# Nanobody edits against a Verrucomicrobiales 8-oxo-dGTP diphosphatase

Target, 8-oxo-dGTP diphosphatase from Verrucomicrobiales: MLEVVCAVIVKDGRVLLCRRAAGSHLAGQWEFPGGKVEDGEGPEAALDREIREELGCRVEVGRPFVPVEHHYPEIAIRLRPYRCRLLDGAPEALEHEEIAWFAPGDLAEAGLAGADEGVAAQIGDLSRE

Starting nanobody, numbered sequentially along the chain: QVQLQESGGGLVQAGGSLRLSCAASGRTISSYDVGWFRQAPGKEREFVAAIDSWIGSTKYVDSVKGRFTISRDNSKNTVYLEMNSLKPEDTAVYYCGALYNSHYHGPVFDNMRYWGQGTQVTVSS

Computed backbone of the complex, before any changes:
Amino acid sequence: MLEVVCAVIVKDGRVLLCRRAAGSHLAGQWEFPGGKVEDGEGPEAALDREIREELGCRVEVGRPFVPVEHHYPEIAIRLRPYRCRLLDGAPEALEHEEIAWFAPGDLAEAGLAGADEGVAAQIGDLSRE
Amino acid sequence: QVQLQESGGGLVQAGGSLRLSCAASGRTISSYDVGWFRQAPGKEREFVAAIDSWIGSTKYVDSVKGRFTISRDNSKNTVYLEMNSLKPEDTAVYYCGALYNSHYHGPVFDNMRYWGQGTQVTVSS
């Protein structure tokens, strides 16, 4: 089972999603920013690296959400979502087609797939904390 | 931004072998689907082989199946193309291309975002 992290970056009660760049199959699909935990890397370090690569900004990594396990035909992943807060810099779509802020109530309409659906299901009241 | 540099091309007799390398810098190649493409004089660039960033799933154009092998070495930040049983029709400039992939799915043939400069492979009869 591969270890994967993603960031639930919260600002003004909304979360940041990233839209996949053009490709043959899932182009245009929204997703949470993140990626694989590399060998010898801790989850927070992996998240810091992924956010810098994908968005060019820094985040404070906060509390984890419940891990989501997802099975693809060839592999299983364990996705560890973390609540994150923007520290500095404006996020930029460095590897994605577009980025946008979504209210929790709009996540169902974003067309999230796979493990990201399980992450979205955990996102409720972001105004506390 | 990932930067790609191909190497390993050259002149080889028909039936011979070469190994091409696609070395990445600026970013780790482990987050990218990588493909090899080739362009012969007067022809369009064509797909040769690809390897995904997640499990190493591969795909090949039919004309090279059984002769070419794509592989990935993340510790060297490099993707390889082993070319065996080379034919004069394999003569082309070979390019590696990369596409960032944050979610698992099979290798992508189209819309590579980052490209190397190319390496010439010439197979003499």

All structures and binding effects here are computed, not measured.

Mutant 1. The binder bearing Tyr100Arg is predicted to outperform the starting design. In CDR3, Tyr100 hydrogen-bonds to target Glu50 and Glu54. Arginine forms salt bridges with these and with Glu53, all on one helix. A positive charge likely suits this acidic cluster well enough to offset the nearby target Arg49. This mutant becomes the running best.

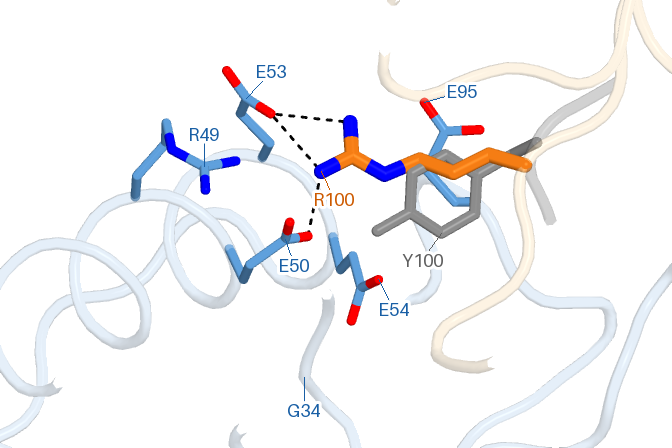
Tyr100Arg near target Glu50, Glu53 and Glu54, with the old side chain gray, the new one orange and target residues blue. These views use one predicted model apiece and draw its polar contacts as dashes; the text counts only contacts that most of the models share.

Mutant 2. Computationally, the binder carrying Arg27Lys/Ser102Asp binds unfavorably compared with the running best. Lys27 in CDR1 still lies against target Glu53 and adds a salt bridge to Glu95. In CDR3, however, Ser102 gives up hydrogen bonds to target Glu31, Glu54 and His96, and aspartate puts a negative charge beside Glu31, Glu50 and Glu54. Repulsion is the likely cost, though the edits are not separated. Both are dropped.

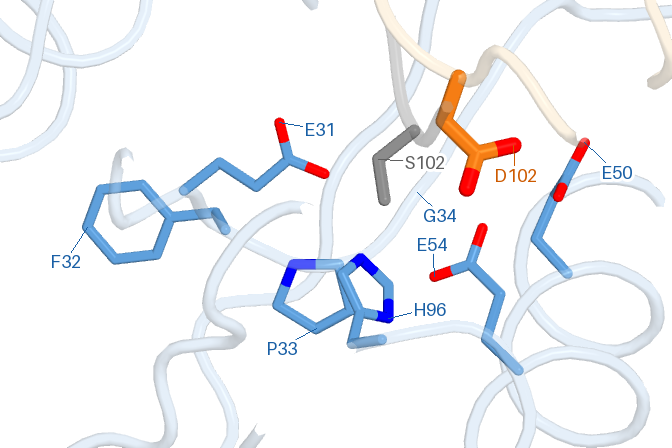
Ser102Asp among target Glu31, Glu50, Glu54 and His96.

Mutant 3. Logged His103Lys/Asn111Val, both in CDR3. Predicted affinity for the target: improved. Lysine turns the histidine's hydrogen bond with target Asp116 into a salt bridge, reaches Leu79 and bonds to the backbone of Phe32. Val111 extends its contact from target Gly23 to Ala22, a small nonpolar neighbor. Either change could outweigh the hydrogen bonds that binder Ser102 loses. Both carry forward.

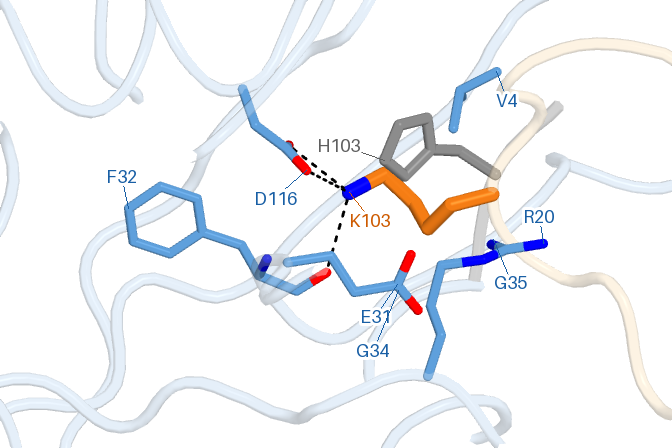
His103Lys beside target Glu31, Phe32 and Asp116.

Mutant 4. Binding is evaluated for Ser31Arg/Ser53Lys/Lys103Met, which is predicted to help. Ser31 in CDR1 only grazes the target, whereas arginine forms salt bridges with target Glu38 and Glu53, despite lying against Arg49. Lys53 in CDR2 simply keeps the serine's backbone hydrogen bond to target Lys36. Met103 trades the Asp116 salt bridge for nonpolar contact with target Val4, retaining Leu79. The arginine's charge pairing is a plausible source of the gain, but no edit is isolated. All three join the running best.

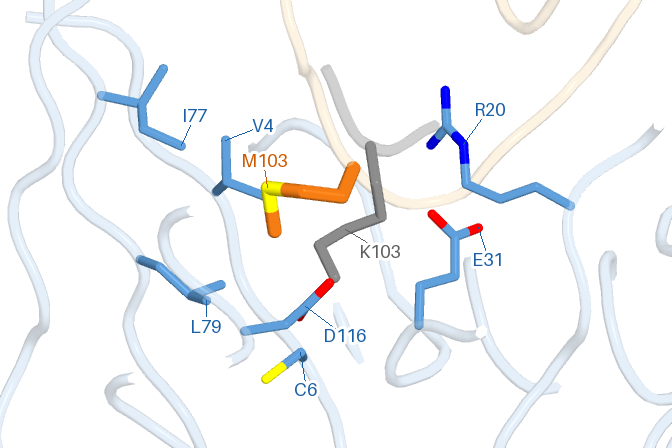
Lys103Met near target Val4, Leu79 and Asp116.

Mutant 5. In the Arg31Asn/Met103His/His105Gln variant, the modelled interaction with the target is weakened. Neutral, shorter Asn31 loses the salt bridges to target Glu38 and Glu53. His103 leaves target Val4 but hydrogen-bonds to Phe32 and Asp116. Gln105 in CDR3 exchanges a hydrogen bond to target Tyr72 for one to Asp116. The new bonds may not repay the lost charge pairs. Mutant 4 remains the running best.

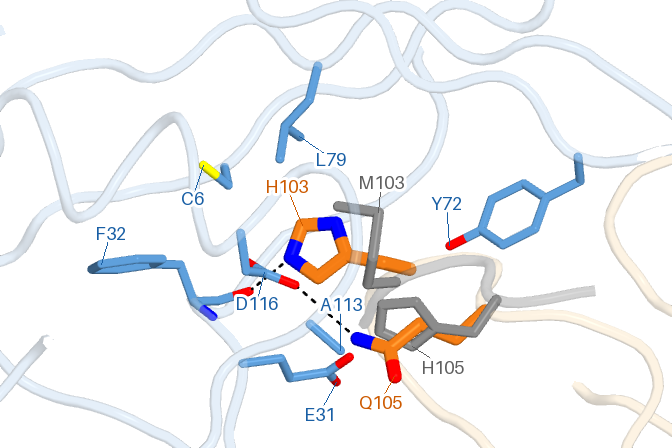
Met103His/His105Gln near target Phe32, Tyr72, Leu79 and Asp116.

Mutant 6. The binder bearing Pro107Asp/Tyr114Trp is predicted to perform like the running best. In CDR3, Pro107 rests against target Glu74, while aspartate instead forms a salt bridge with Arg20. Trp114 keeps the tyrosine's hydrogen bond to target Glu95 but loses the packing there and the bond to Leu94's backbone. Gains and losses may cancel, and neither edit is kept.

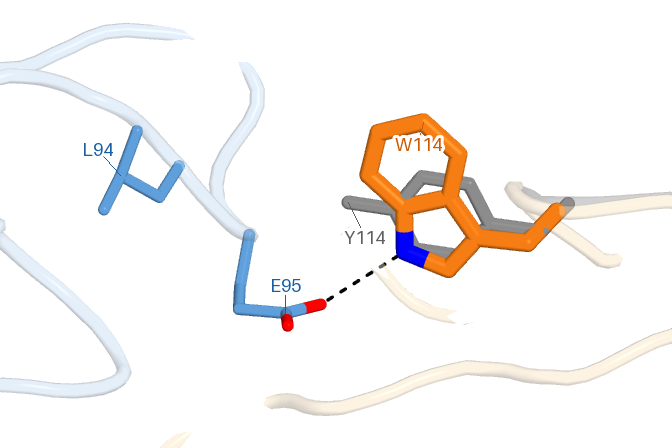
Tyr114Trp beside target Leu94 and Glu95.

Mutant 7. Computationally, the binder carrying Ile55Tyr/Tyr104Ala/Tyr114Leu binds far less favorably than the running best. Tyr55 in CDR2 keeps target Ile75 and adds Leu2. Alanine at CDR3 position 104 removes a ring that lies against target Tyr72, Glu74 and Ile75, along with its hydrogen bond to Glu74. Leu114 loses the bonds to target Leu94 and Glu95. The missing ring at 104 is a likely contributor, though not a proven one. The edits are discarded.

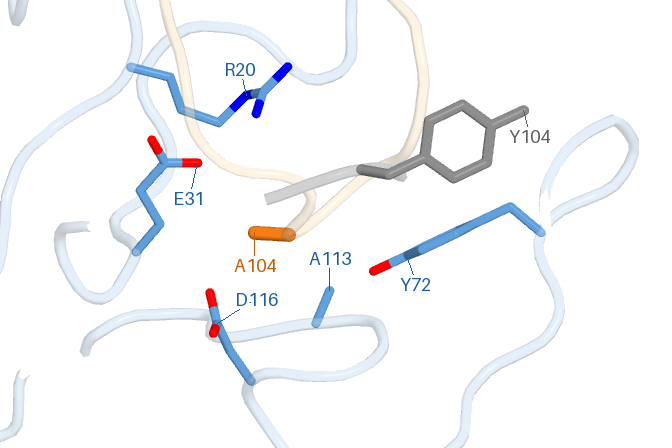
Tyr104Ala near target Arg20, Tyr72 and Asp116, with the old binder laid onto the new pose.

Mutant 8. Logged Met103Gly/His105Thr/Tyr114Arg. Modelled affinity for the target: improved. Glycine gives up the methionine's contacts with target Val4 and Leu79 but keeps the backbone hydrogen bonds to Arg20 and Glu31. Thr105 leaves target Arg20, Tyr72 and Ala113 for Leu26. Arg114 retains only the bond to target Leu94's backbone, and binder Phe109 now meets target His25. These contacts do not readily explain the gain, although glycine's flexibility may help CDR3 settle. This is the new running best.

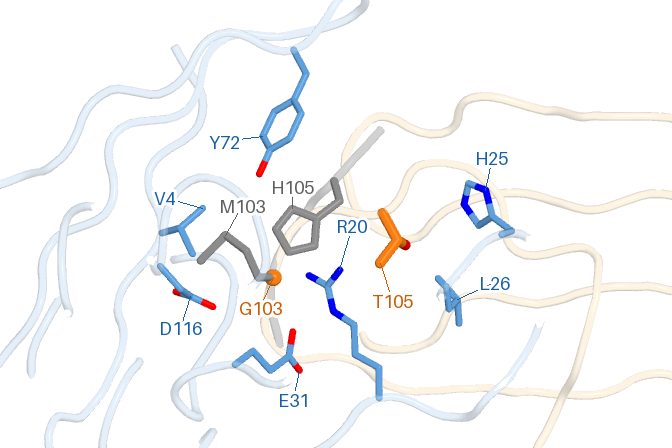
His105Thr/Met103Gly near target Val4, Arg20, Leu26 and Glu31.

Mutant 9. Binding is evaluated for Tyr32Phe/Phe109Leu/Arg113Asn, which is predicted to hurt it greatly. Without the hydroxyl, Phe32 in CDR1 cannot hydrogen-bond to target Glu95 and hardly contacts it. In CDR3, Leu109 loses the phenylalanine's contact with target His25, and Asn113 loses the arginine's salt bridge to Glu97. Each edit removes an interaction, so the cost cannot be assigned to one. None is kept.

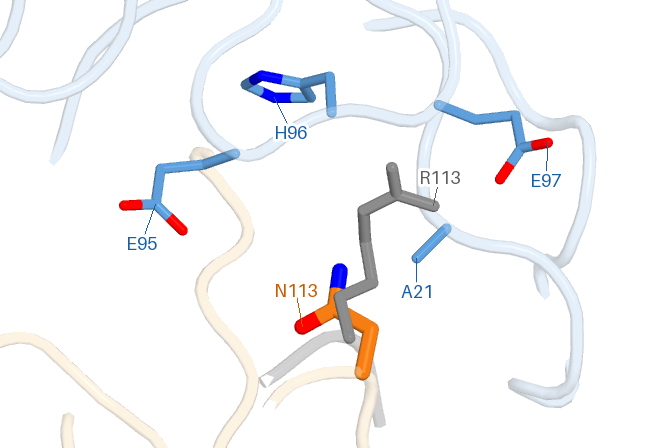
Arg113Asn near target Ala21, Glu95 and Glu97.

Mutant 10. In the Tyr32Val variant, the predicted interaction is severely weakened. Tyr32 both leans on target Glu95 and hydrogen-bonds to it. With valine, the binder cannot be placed reliably, so the new contacts are unknown. Together with mutant 9, this suggests that the position needs tyrosine's reach and hydroxyl. Tyr32 stays.

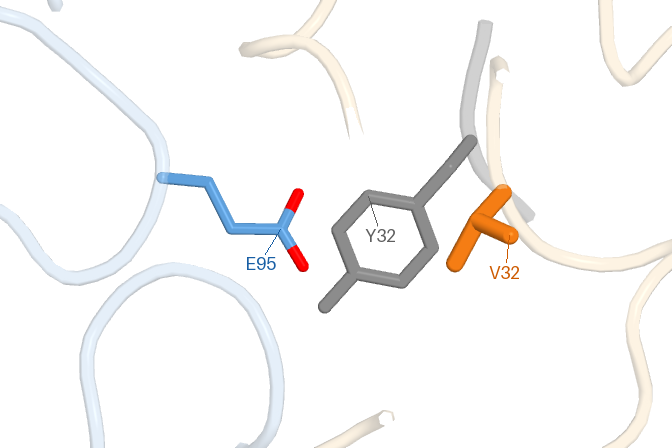
Tyr32Val beside target Glu95.

Mutant 11. The binder bearing Ser102His/Tyr104Leu/Thr105Asn is predicted to fall far short of the running best. Ser102 fits against target Glu31, Pro33 and Gly34, with side-chain hydrogen bonds to Glu31, Gly34, Glu54 and His96. The bulkier histidine loses those bonds. Leu104 keeps target Tyr72 and meets Ile77, but loses Ile75 and the hydrogen bonds to Arg20 and Glu74. Asn105 still touches target Leu26. The losses at 102 and 104 probably dominate, and the edits are dropped.

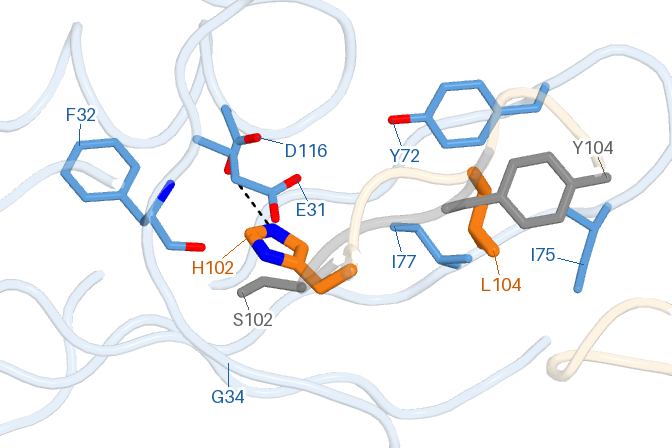
Ser102His/Tyr104Leu near target Glu31, Gly34, Tyr72 and Ile75.

Mutant 12. Computationally, the binder carrying Arg100Gly/Asn101Lys/Arg114Asn compares very unfavorably with the running best. No reliable binding pose emerges. Glycine cannot replace Arg100's salt bridges to the target's acidic helix. Lysine puts a positive charge where Asn101 touches target Arg20, and asparagine may be too short to reach Leu94. These explanations rest on the old contacts alone. Mutant 8 remains the running best.

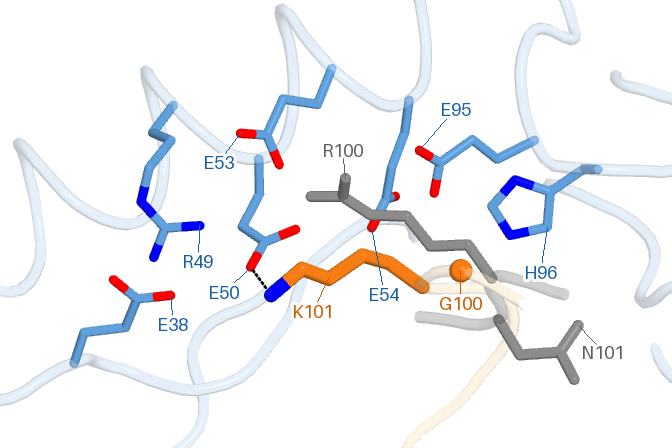
Asn101Lys/Arg100Gly near target Glu50, Glu53, Glu54 and Glu95.

Mutant 13. Logged Lys53Arg/Arg100Tyr/Thr105Gln. Predicted affinity for the target: much worse. Arg53 exchanges the backbone bond to target Lys36 for a salt bridge to Glu38, and Gln105 shifts from target Leu26 to Arg20. Tyr100 offers hydrogen bonds to target Glu50 and Glu54 in place of the arginine's salt bridges. This reverses mutant 1, so the lost charge is a likely cause. Nothing carries forward.

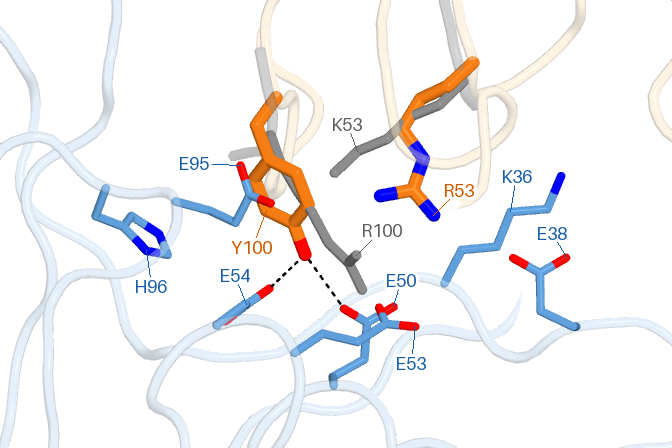
Arg100Tyr/Lys53Arg near target Lys36, Glu38, Glu50 and Glu54.

Mutant 14. Binding is evaluated for Lys53Ser/Arg100Tyr/Thr105Val, which is predicted to hurt it badly. Ser53 preserves the backbone bond to target Lys36, while Val105 leaves target Leu26 for Arg20. Tyr100 hydrogen-bonds only to target Glu54. The pose shifts, and binder Arg31 swaps target Glu38 for Glu50. The repeated decline points to position 100, although both reversions also alter 53 and replace Thr105. The running best is unchanged.

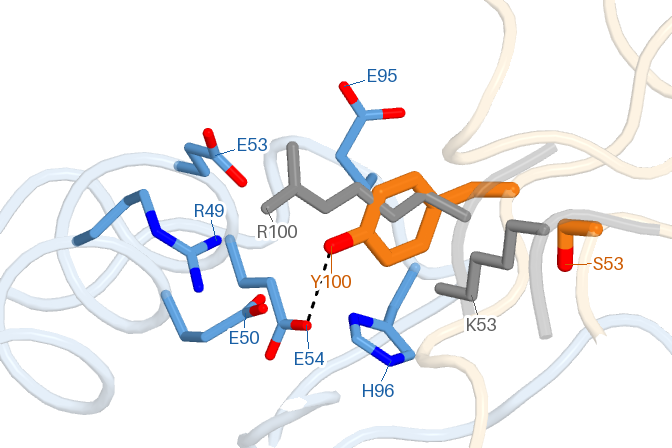
Arg100Tyr/Lys53Ser near target Glu50, Glu53, Glu54 and Glu95.

Mutant 15. In the Leu99Pro variant, the computed interaction is sharply weakened. Leu99 sits early in CDR3, against target Ala21, and the proline mutant has no dependable pose. Proline restricts the backbone and lacks an amide hydrogen, so it may distort the loop that presents binder Arg100 and Ser102. Leucine is retained.

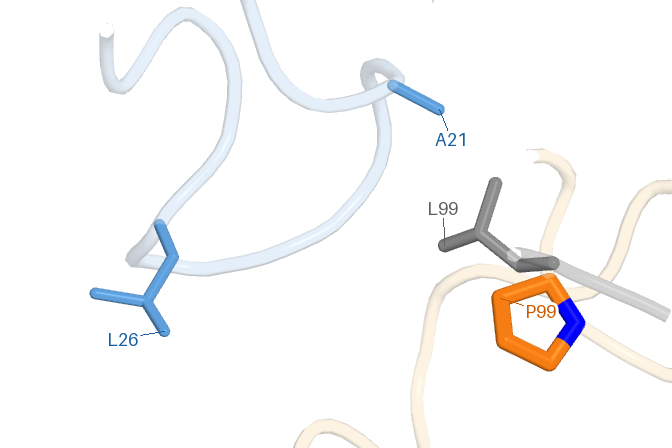
Leu99Pro near target Ala21 and Leu26.

Mutant 16. The binder bearing Ser102Met is predicted to underperform the running best by a wide margin. Methionine keeps the backbone bond to target Glu31 and reaches Leu79, but loses all of the serine's side-chain hydrogen bonds. Nonpolar contact apparently cannot replace them. With the aspartate and histidine mutants, this suggests a site suited to a small, neutral hydroxyl. The edit is dropped.

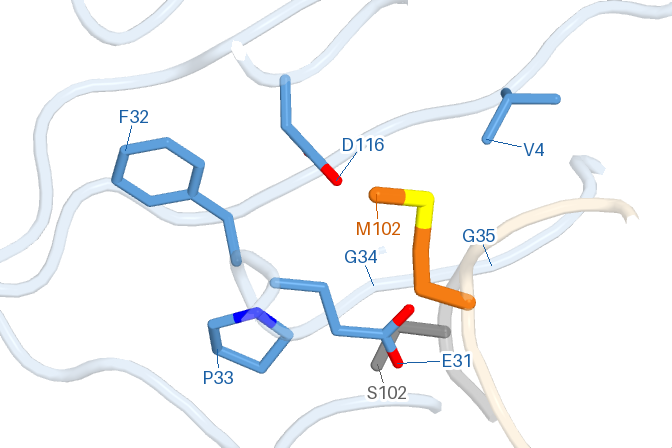
Ser102Met beside target Glu31, Pro33 and Gly34.

The best design overall is mutant 8, which carries Ser31Arg/Ser53Lys/Tyr100Arg/His103Gly/His105Thr/Asn111Val/Tyr114Arg relative to the start. It is predicted to bind far better than the starting nanobody, with a confidently modelled interface.

Final sequence: QVQLQESGGGLVQAGGSLRLSCAASGRTISRYDVGWFRQAPGKEREFVAAIDKWIGSTKYVDSVKGRFTISRDNSKNTVYLEMNSLKPEDTAVYYCGALRNSGYTGPVFDVMRRWGQGTQVTVSS

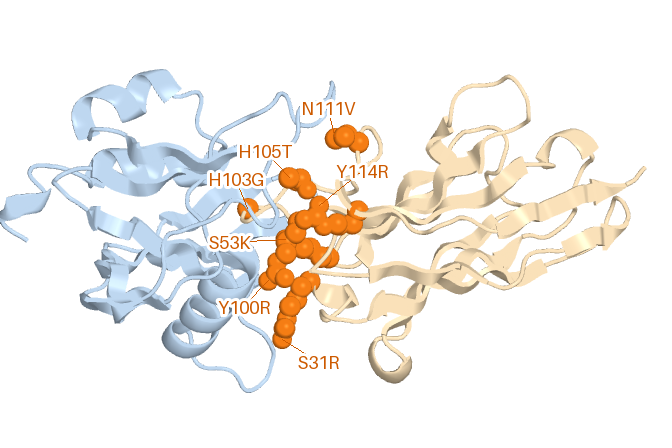
The final complex, with the target pale blue, the binder pale orange and side chains that differ from the start as orange spheres.

Against this target, the predictions favor positive charges facing its glutamates and well-fitted hydroxyl groups. Single edits give the firmest support to binder Arg100 at target Glu50, Glu53 and Glu54, Ser102 between target Glu31, Glu54 and His96, Tyr32 at target Glu95, and Leu99 over proline.

Combined edits more tentatively favor binder Arg31 at target Glu38 and Glu53, Arg113 at target Glu97, and the aromatic Tyr104 and Phe109 against target Tyr72 and His25, respectively. Position 103 accepts varied side chains, and glycine suffices for its backbone bonds.

The predictions disfavor removing the charge at 100, placing acidic or bulky residues at 102, putting proline at 99, and stripping the ring or hydroxyl from the tyrosines at 32 and 104.